Q: The target is an FRG domain-containing protein from Betaproteobacteria, possibly one domain of a longer chain. Its sequence: MLFRGQPVRGNLLPSIARANPTYDSTQLERTMLDQFRLMGSSLLSNVEKTELELMIVAQHFGLKTRLLDWTRSPLIALYFACSSGGPGPAYVYAMDASVLASSFTTDPFLGAESERKNSAKVPITSVFQPPMNNPRITVQQGWFTLHRYSEKRGAFIPLEEASDFASHPEADVAGLVEIEIPERARSDLVATLMRHGISHHTIYPDLAGLAQHLNSVHALS
The binder is a 64-residue minibinder, and this is the starting parent: MRRKLLLKLKFRPRSKKKDWKPNQEFFKEVVKLFEDEGKVRSELKEVEVDGKPVILLLIYREEE

Predicted structure:
């Protein structure tokens, strides 16, 4: 099972697609990722990265991508949902990822549902666990879904509209479930999670996360 | 006796799957968060909102 916490209700689309899911951003995304690699070369490690690995790094620093973040931990997802300030309910999405294709070897920018003959069919959504080369991914038990532009349907398809969940024969889970947390419960849940060792710094184990944690503990932000 | 509602969560399907269930892993972990707050009970209730099924997880603390 994979979980995703969000401070607001929304379609399960990656950041690159949320404003206009019918726009085929594939070439723009490839250009942006190429620019990130070239312009950021002195800031990146010397270790050669695949395009997918680079996309994960770029997303960590706020570049819009075709990835969604998930966690194996229900409690980490609950913290993500409730810890962001915003009025209204928070949400956790739970999915059975076993119905999704997994692959690290496929070009992330190939279109899905292509009519190309004699090619392996490229799935609309793939699931993967990245290499454990980042403490943030390790602590968050991080997983990703890769969302491709559907050439047949002319859009990025929200995860909840993917047919794969409807046909899984052995699922003892509900495929994709939305869990609504009432607004009034958010603060108490965050406090309870912190008593159980789940805090901003334990989830974001870097200097930025530590700084935000210290500001919060001392009531400065 | 009396009981105090600690948490109420709503579960609803977001996929086309017809036979959906609340995720037991999620609700068990959430119930565990409250077990150190006294005698805690949890309850699953199926309700109908606008003709659609919604499952509620209710977590109570029993007061004596």
């Amino acid at each position: 099972m994979l979980f995703r916490g969000q401070p607001v209700r929304g379609n399960l689309l990656p950041s690159i697609a949320r404003a206009n899911p019918t726009y085929d951003s594939t070439q723009l995304e490839r250009t942006m990722l190429d620019q990130f690699r070239l312009m950021g070369s002195s800031l990146l490690s010397n270790v050669e990265k695949t395009e997918l690995e680079l996309m994960i790094v770029a997303q960590h620093f706020g570049l819009k991508t075709r990835l969604l973040d998930w966690t194996r931990s229900p409690l980490i997802a609950l913290y993500f949902a409730c810890s962001s300030g915003g009025p209204g309910p928070a949400y956790v999405y739970a999915m059975d990822a076993s119905v999704l294709a997994s692959s690290f070897t496929t070009d992330p920018f190939l279109g899905a549902e292509s009519e190309r003959k004699n090619s392996a069919k490229v799935p609309i959504t793939s699931v993967f666990q990245p290499p454990m080369n980042n403490p943030r991914i390790t602590v968050q038990q991080g997983w990703f879904t890769l969302h491709r532009y559907s050439e047949k349907r002319g859009a990025f398809i929200p995860l909840e509209e993917a047919s794969d969940f409807a046909s899984h024969p052995e699922a003892d889970v509900a495929g994709l479930v939305e869990i609504e947390i009432p607004e009034r419960a958010r603060s108490d849940l965050v406090a309870t999670l912190m008593r159980h060792g789940i805090s901003h710094h334990t989830i974001y184990p870097d200097l930025a996360g530590l700084a935000q944690h210290l500001n919060s503990v001392h009531a400065l932000s | 006796m009396r009981r105090k509602l600690l948490l109420k969560l709503k579960f609803r399907p977001r996929s086309k799957k017809k036979d959906w269930k609340p995720n037991q892993e999620f609700f068990k972990e959430v119930v565990k968060l409250f077990e150190d707050e006294g005698k805690v009970r949890s309850e699953l209730k199926e309700v109908e909102v606008d003709g659609k099924p919604v499952i509620l997880l209710l977590i109570y603390r029993e007061e004596e």
Where does the binder sit?

A: On a mixed surface. The target offers a strand, Val177 to Ile181, where oily residues alternate with Glu178 and Glu180. Beside it lie a helix with Leu189, Thr192, Leu193, Arg195 and His196, and a patch around Phe3, Pro74 and Leu75. The binder lays its first strand along the target's strand and its first helix across the rest. All of this, structures and outcomes alike, is computed; no assay stands behind it.

Q: Start with L9W/R12K/S15I/E25V: two replacements in the first strand, one in the loop after it, one in the helix. Which direction does binding move?

A: Downward, and steeply, in the prediction. In the parent, Leu9 covers Ile179 and Ile181, Arg12 forms salt bridges with Glu178 and Glu180, Ser15 holds Leu176, and Glu25 rests on Phe3 and Pro74. In the variant the binder shifts. Trp9 sits on Val177 and Ile179, Lys12 has only a marginal contact with Asp172, Ile15 moves to Ala174, and Val25 hardly meets its old partners. Lys10 also loses its backbone pairing with Glu180. That disrupted strand pairing may explain the drop, but no single replacement can be blamed. The parent stays.

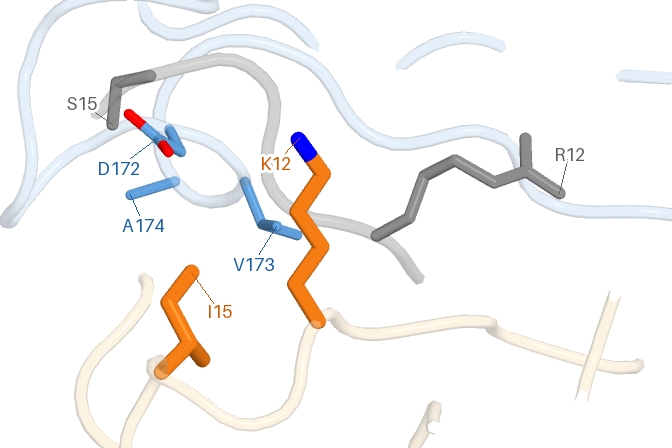
R12K and S15I, with the old side chains in gray, the new ones in orange and target residues Asp172, Val173 and Ala174 in blue. The close-ups each come from a single predicted structure, whose polar contacts are dashed; only those that persist from model to model count as bonds in the text.

Q: Next, L7M/K10S/R12H, all in the first strand. What is the expected binding outcome?

A: Probably diminished binding. Met7 keeps Leu189 and adds Ala185. Ser10 and His12 keep their backbone pairing with Glu180 and Glu178, but the salt bridges that Lys10 and Arg12 made there are gone. In the loop, Arg14 loses Tyr93. Losing Arg12's firm positive charge beside two glutamates is a plausible cause, though the three replacements came together. The parent is unchanged.

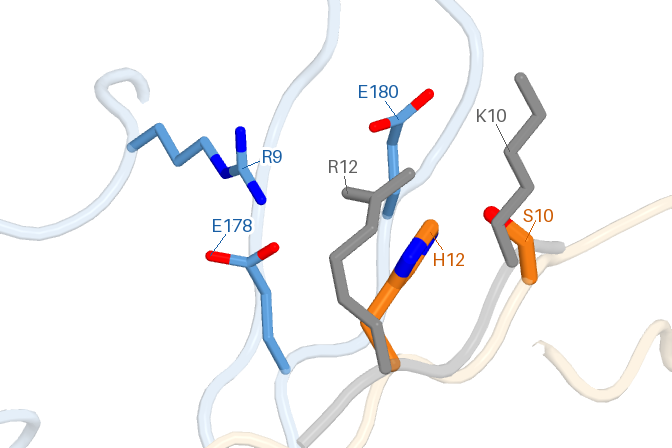
R12H and K10S beside target residues Arg9, Glu178 and Glu180.

Q: L7F/L9F/F34Y puts larger aromatics at two strand positions and a tyrosine in the helix. In short, for a report: what is the expected effect on binding?

A: Expected to have no real effect. Phe7 trades Leu189 for Ala185 and Asp188, while Phe9 keeps Ile179 and Ile181 and reaches Leu189. Tyr34 stays on Leu189, touches Thr192 and hydrogen-bonds to Asp188. Against that, Phe26 loses Phe3 and Asp36 loses its salt bridge with Arg195. Gains and losses may simply cancel. The parent stays.

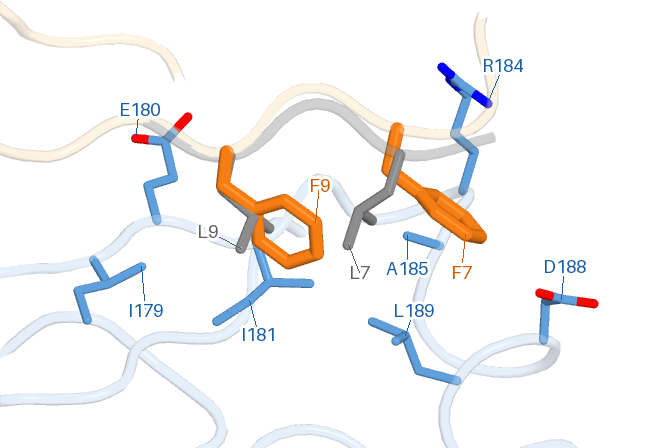
L9F and L7F near target residues Ile179, Ile181, Ala185, Asp188 and Leu189.

Q: Is the L9M/K10Q/D36M variant, with two strand replacements and one near the end of the helix, worth pursuing for binding?

A: Not for binding; the prediction is about level with the parent. Met9 covers the same Ile179 and Ile181 as Leu9. Gln10 gives up the lysine's salt bridge but keeps the backbone pairing with Glu180 and adds a hydrogen bond to it. Met36 swaps a salt bridge with Arg195 for contact with His196. Each newcomer finds a workable substitute, which fits the flat result. Nothing is carried forward.

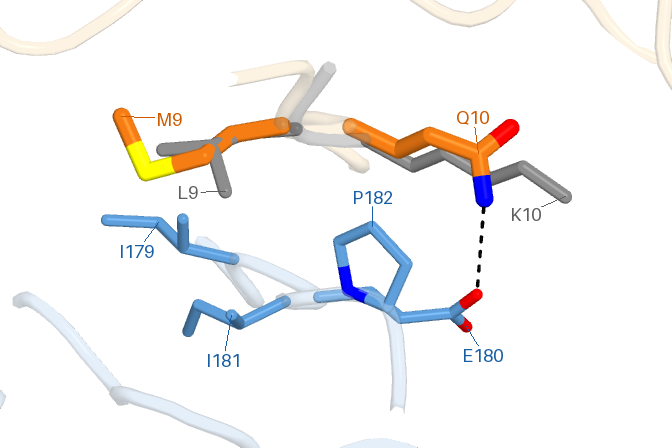
L9M and K10Q against target residues Ile179, Glu180, Ile181 and Pro182.

Q: Evaluate K16F/E25P/F26W/F34N, one loop replacement and three in the helix: better binder, worse binder, or equivalent?

A: Worse binder, by a wide margin, in the prediction. In the parent, Phe26 fills the space between Phe3, Pro74, Val92 and Ile179, Glu25 lies on Phe3 and Pro74, and Phe34 covers Leu189. Lys16 contributes little. The model cannot place this variant reliably, so there are no new contacts to read. Proline tends to disrupt helices, so Pro25 is a reasonable suspect, but not a proven one. The parent stays.

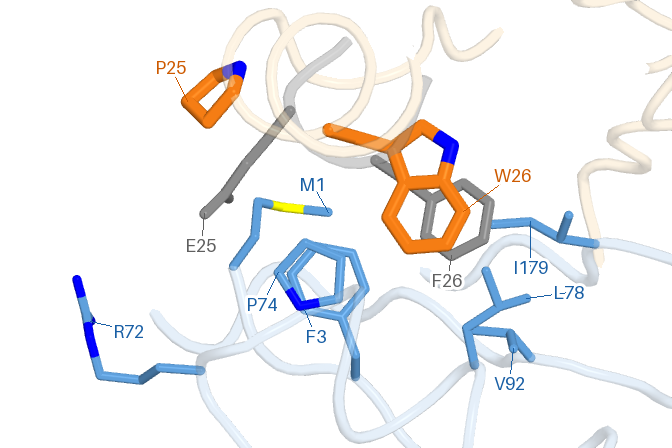
F26W and E25P around target residues Phe3, Pro74, Val92 and Ile179.

Q: F11W/R12I/K21P/L33E changes two strand residues and two helix residues. Which way does binding move?

A: Downward again, and far, by prediction. The parent's Phe11 lies on Val177 and Ile179, Arg12 bridges Glu178 and Glu180, and Leu33 nests among Leu75, Thr192, Leu193 and His196. Lys21 does little. The variant has no trustworthy placement. A charged Glu33 probably suits that largely oily pocket badly, but the loss of Arg12 could matter as much. The parent is kept.

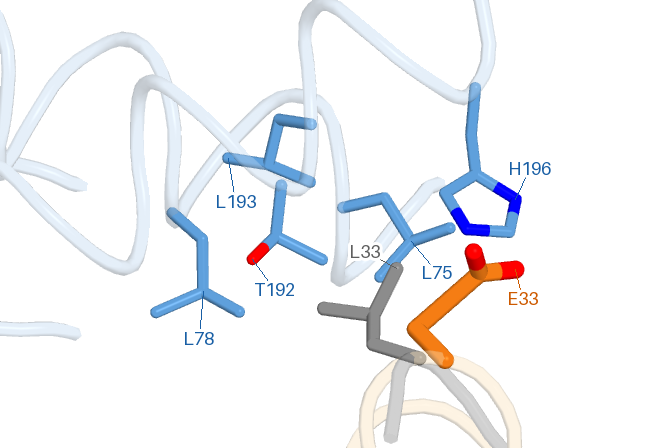
L33E facing target residues Leu75, Thr192, Leu193 and His196.

Q: What is the expected binding outcome of L9K/K21Q/K32W/D36G, with one strand and three helix replacements?

A: Probably much diminished binding. Leu9 is the parent's contact with Ile179 and Ile181, and Asp36 its salt bridge to Arg195. Lys21 and Lys32 sit at the margins. Once more the model settles on no dependable pose. A likely contributor is Lys9, which sets a charge against two isoleucines. The parent stays.

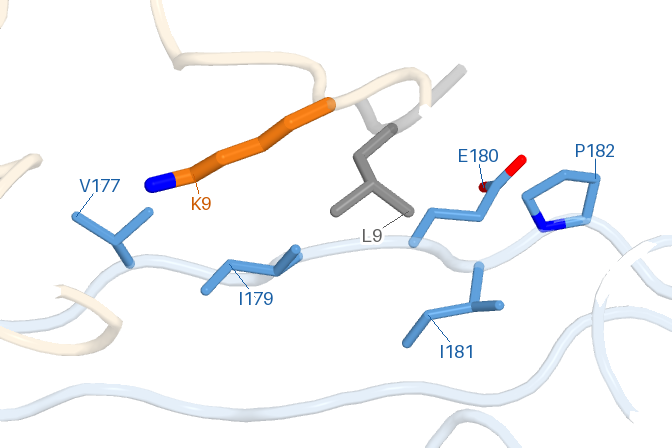
L9K laid onto the earlier pose, near target residues Val177, Ile179 and Ile181.

Q: K17L/E29Q/L33F touches the loop once and the helix twice. What is the expected effect on binding, in brief?

A: Expected to diminish binding strongly. Phe33 still meets Leu75, Thr192, Leu193 and His196, but the backbone hydrogen bond from position 33 to His196 is lost. Leu17 cannot replace the lysine's hydrogen bond to the backbone of Val173 and finds no lasting partner. Gln29 keeps Pro74 and drops Leu75. The binder also shifts, and Lys10 loses its backbone pairing with Glu180, which may be the costliest change. The contacts do not show which replacement causes the shift. The parent remains.

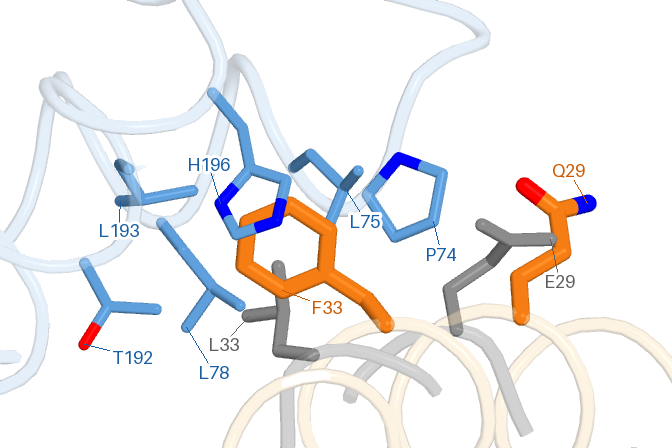
L33F and E29Q beside target residues Pro74, Leu75, Thr192, Leu193 and His196.

Q: Is the L9K/K10A/K32Q/L33Y variant worth pursuing for binding? It has two strand and two helix replacements.

A: No, it is predicted to bind far worse. The parent's Leu9 and Leu33 both serve oily ground, at Ile179 and Ile181 and around Leu75 and Leu193. Lys10 pairs with Glu180, and Lys32 only grazes His196. The model finds no reliable pose. Lys9 is again a likely contributor, for the same reason of charge against isoleucine, though Tyr33 may share the blame. Nothing is carried forward.

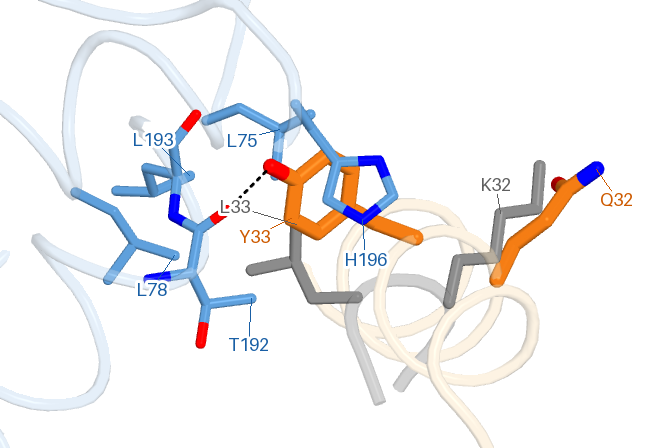
L33Y and K32Q near target residues Leu75, Thr192, Leu193 and His196.

Q: Evaluate R14M/E25W/L33N/D36W, one loop and three helix replacements: better, worse, or equivalent?

A: Worse binder by far, in the prediction, even though the pose can be read. Met14 keeps Tyr93, Glu160 and Leu176 and adds Val177, but loses the arginine's salt bridges with Glu160 and Glu178. Trp25 holds Phe3 and Pro74. Trp36 leaves Arg195 for His196. Asn33 keeps only Leu75 of Leu33's partners. A short, polar side chain in that pocket is the likeliest weakness. The parent stays.

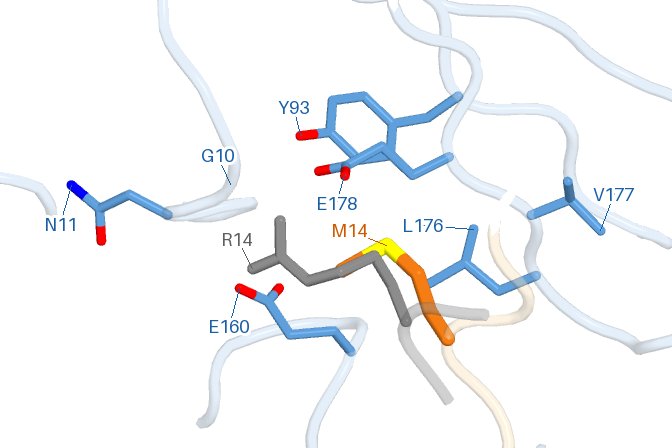
R14M among target residues Tyr93, Glu160, Leu176, Val177 and Glu178.

Q: R14L/E29A/S42T has one replacement in the loop, one in the helix and one in the second strand. Which direction does binding move?

A: Upward, by prediction. Leu14 gives up Arg14's salt bridges with Glu160 and Glu178, but also its closeness to the target's like-charged Arg9. It still covers Tyr93 and keeps its backbone pairing with Leu176. Ala29 holds Pro74 and Leu75 with a smaller side chain. Position 42 has no lasting target contact before or after. Elsewhere, Asp36 loses Arg195 and Glu37 gains His196. A nonpolar residue at 14 may suit Tyr93 and Leu176 better, but the gain belongs to the set. All three replacements enter the new parent.

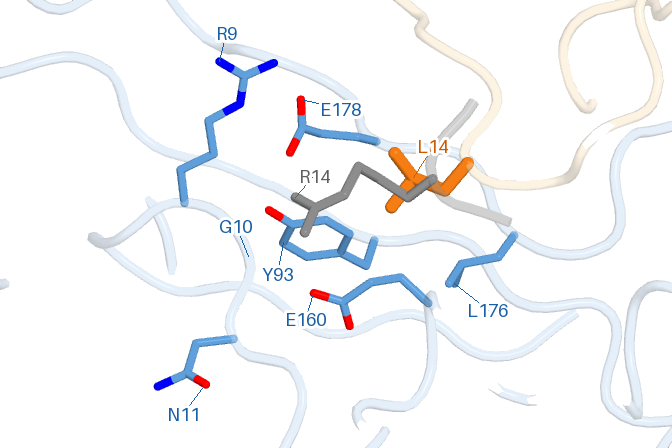
R14L near target residues Arg9, Tyr93, Glu160, Leu176 and Glu178.

Q: On that parent, K10A/N23A/F34Y/D36L changes one strand and three helix positions. What is the expected binding outcome?

A: Probably improved binding. Ala10 loses the salt bridge with Glu180 but keeps the backbone pairing. Ala23 moves from Met1 to Val177, and neighboring Pro22 now meets Met1, Ala94 and Met95. Tyr34 stays on Leu189. Leu36 rests on His196, which Asp36 only grazed. Leu33 does lose its backbone hydrogen bond to His196. The added nonpolar contact may outweigh these losses, with no way to divide the credit. All four replacements join the parent.

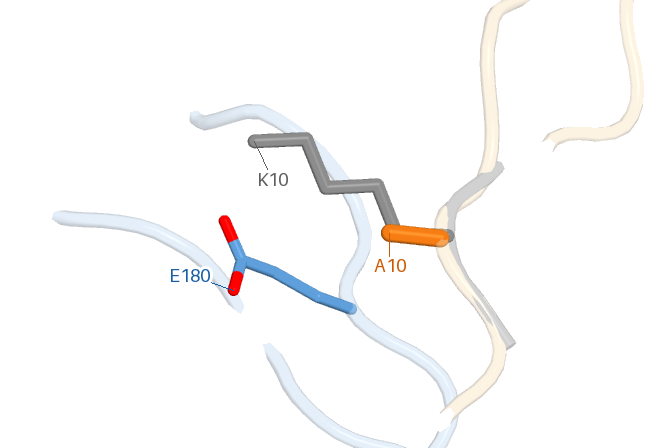
K10A beside target residue Glu180.

Q: A10N/F11Q/D19G/Y34E makes two strand replacements, one in the loop and one in the helix. Briefly, what is the expected effect on binding?

A: Expected to diminish binding strongly. Gln11 loses Phe11's hold on Val177 and Ile179, Glu34 barely meets Leu189, and Gly19 gives up Gly175. Asn10 now pairs with Glu178 instead of Glu180, while Lys8 takes over Glu180, so the strand has slipped along the target. Removing the aromatic anchor at 11 may be what lets it slide. The parent is unchanged.

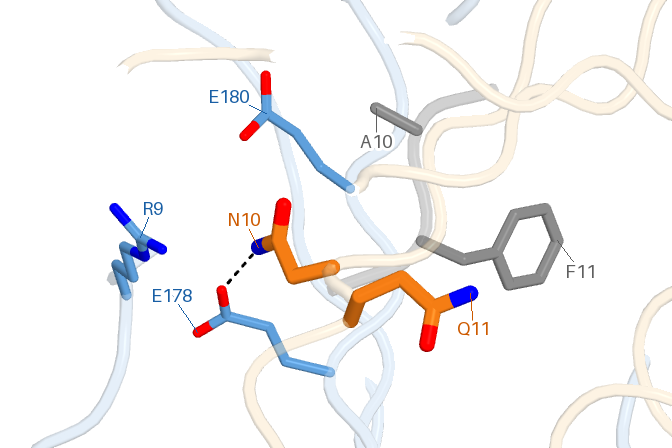
A10N and F11Q by target residues Arg9, Glu178 and Glu180.

Q: Is the L9V/R12E/D19Q variant, with two strand replacements and one in the loop, worth pursuing for binding?

A: No, it is predicted to bind worse. Val9 keeps Ile181 but loses Ile179. Glu12 keeps its backbone pairing and gains a salt bridge with the target's Arg9, yet now sits close to Glu178, where Arg12 had bridged both Glu178 and Glu180. Gln19 trades Gly175 for Val173. The reversed charge at 12 is a sensible suspect. The parent stays.

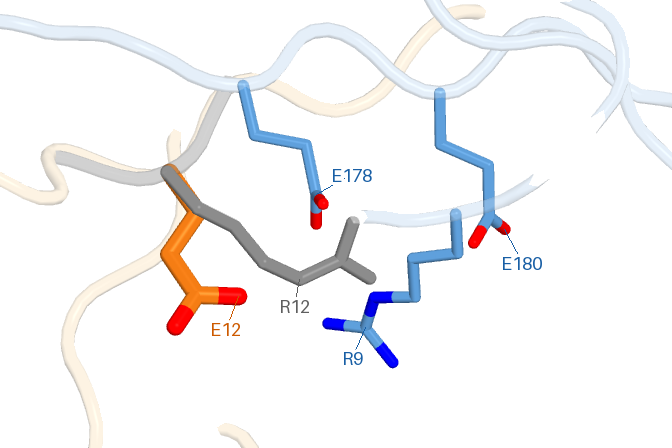
R12E between target residues Arg9, Glu178 and Glu180.

Q: Evaluate L7F/K8S/A29S, two strand replacements and one in the helix: better, worse, or equivalent?

A: Equivalent, as predicted. Phe7 keeps Leu189 and adds Ala185. Ser8 is as marginal as Lys8 was, and Ser29 holds Pro74 and Leu75 just as Ala29 did. Tyr34 gains hydrogen bonds to Asp188 and Thr192, while Leu9 loses Ile179. With the main contacts largely preserved, a flat result is unsurprising. The parent is kept.

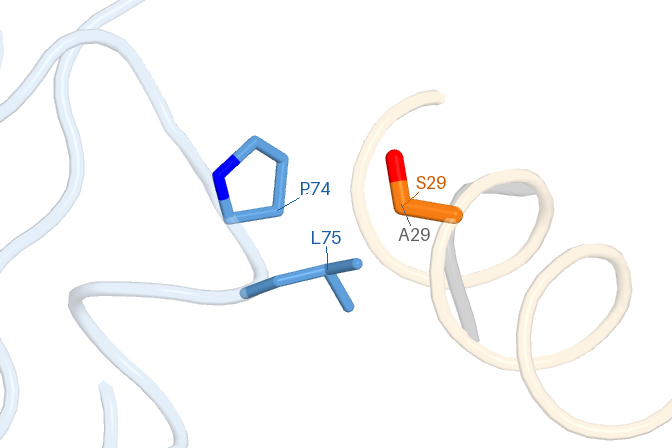
A29S against target residues Pro74 and Leu75.

Q: A10E/P13E/L14E places three acids along the end of the strand and into the loop. Which direction does binding move?

A: Downward, by prediction. Glu10 and Glu14 keep their backbone pairing with Glu180 and Leu176, but each now brings a negative charge near a target glutamate, Glu180 and Glu178 respectively. Glu14 also loses Tyr93 and Glu160. Position 13 stays marginal. Repulsion between like charges is the probable reason. The parent stays.

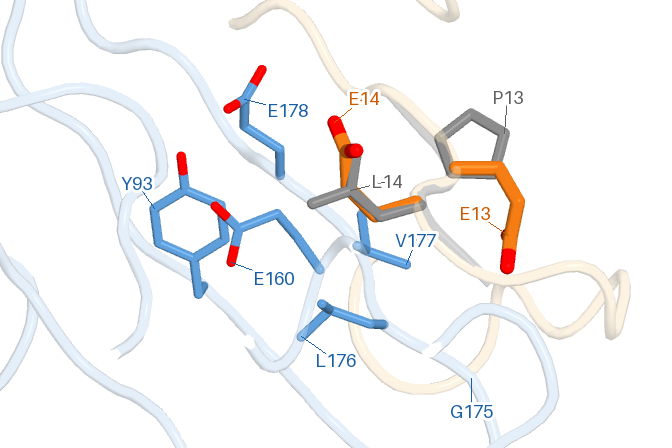
L14E and P13E near target residues Tyr93, Glu160, Leu176, Val177 and Glu178.

Q: What is the expected binding outcome of A29F/L33Q/Y34R/E37K, all in the helix?

A: Probably much diminished binding. Phe29 keeps Pro74 and Leu75, and Arg34 swaps Leu189 for a salt bridge with Asp188. Gln33, however, barely meets Leu75 and His196, and Lys37 faces Arg195, to which Glu37 had been salt-bridged. Polarity at 33 and like charge at 37 could both contribute. The parent stands.

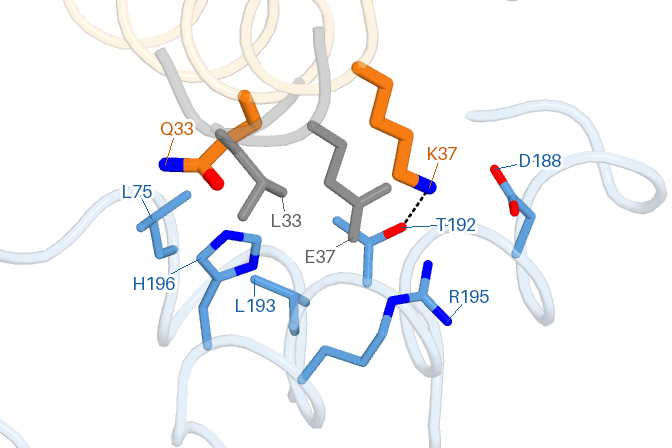
E37K and L33Q around target residues Leu75, Leu193, Arg195 and His196.

Q: Which design finishes best, and what is its sequence?

A: The parent carrying R14L/E29A/S42T and K10A/N23A/F34Y/D36L, predicted to bind better than the start: MRRKLLLKLAFRPLSKKKDWKPAQEFFKAVVKLYELEGKVRTELKEVEVDGKPVILLLIYREEE

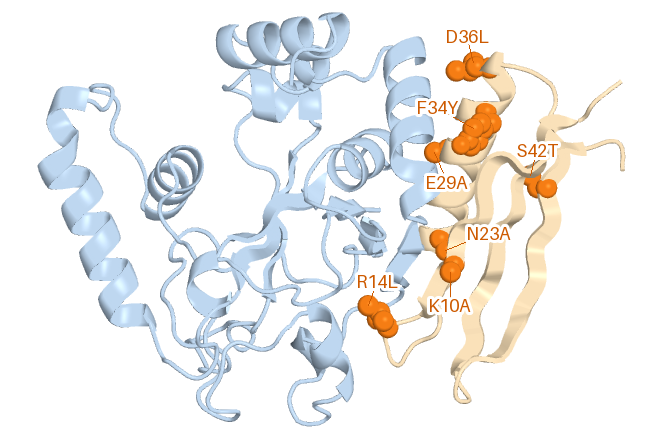
The whole complex, target pale blue and binder pale orange, with side chains that differ from the start as orange spheres.

Q: What does this target want from a binder?

A: The predictions favor a strand that pairs by its backbone with Glu178 and Glu180, carrying oily side chains at 7, 9 and 11 toward Leu189, Ile179, Ile181 and Val177. Leucine, methionine or phenylalanine seem tolerated at 7 and 9, while lysine at 9 appears only in failures. Phe11 is best kept. So is Arg12, since every replacement tried there came in a losing set. Position 10 does not seem to need its charge: alanine sits in the best design and glutamine was neutral, but an acid there is ill-advised. Leucine suits 14, and an acid does not.

On the helix, Leu33 looks most demanding: polar, charged and aromatic replacements all fell in strongly losing sets. Phe26 fills the pocket by Phe3 and Pro74 and is worth keeping, as is Glu25 beside it. Small residues work at 29, an aromatic at 34 over Leu189, a nonpolar leucine or methionine at 36 by His196, and an acid at 37 facing Arg195. Avoid proline within the helix, and acids near Glu178 and Glu180. Because replacements were always tried in groups, each of these remains a leaning, not a proven rule.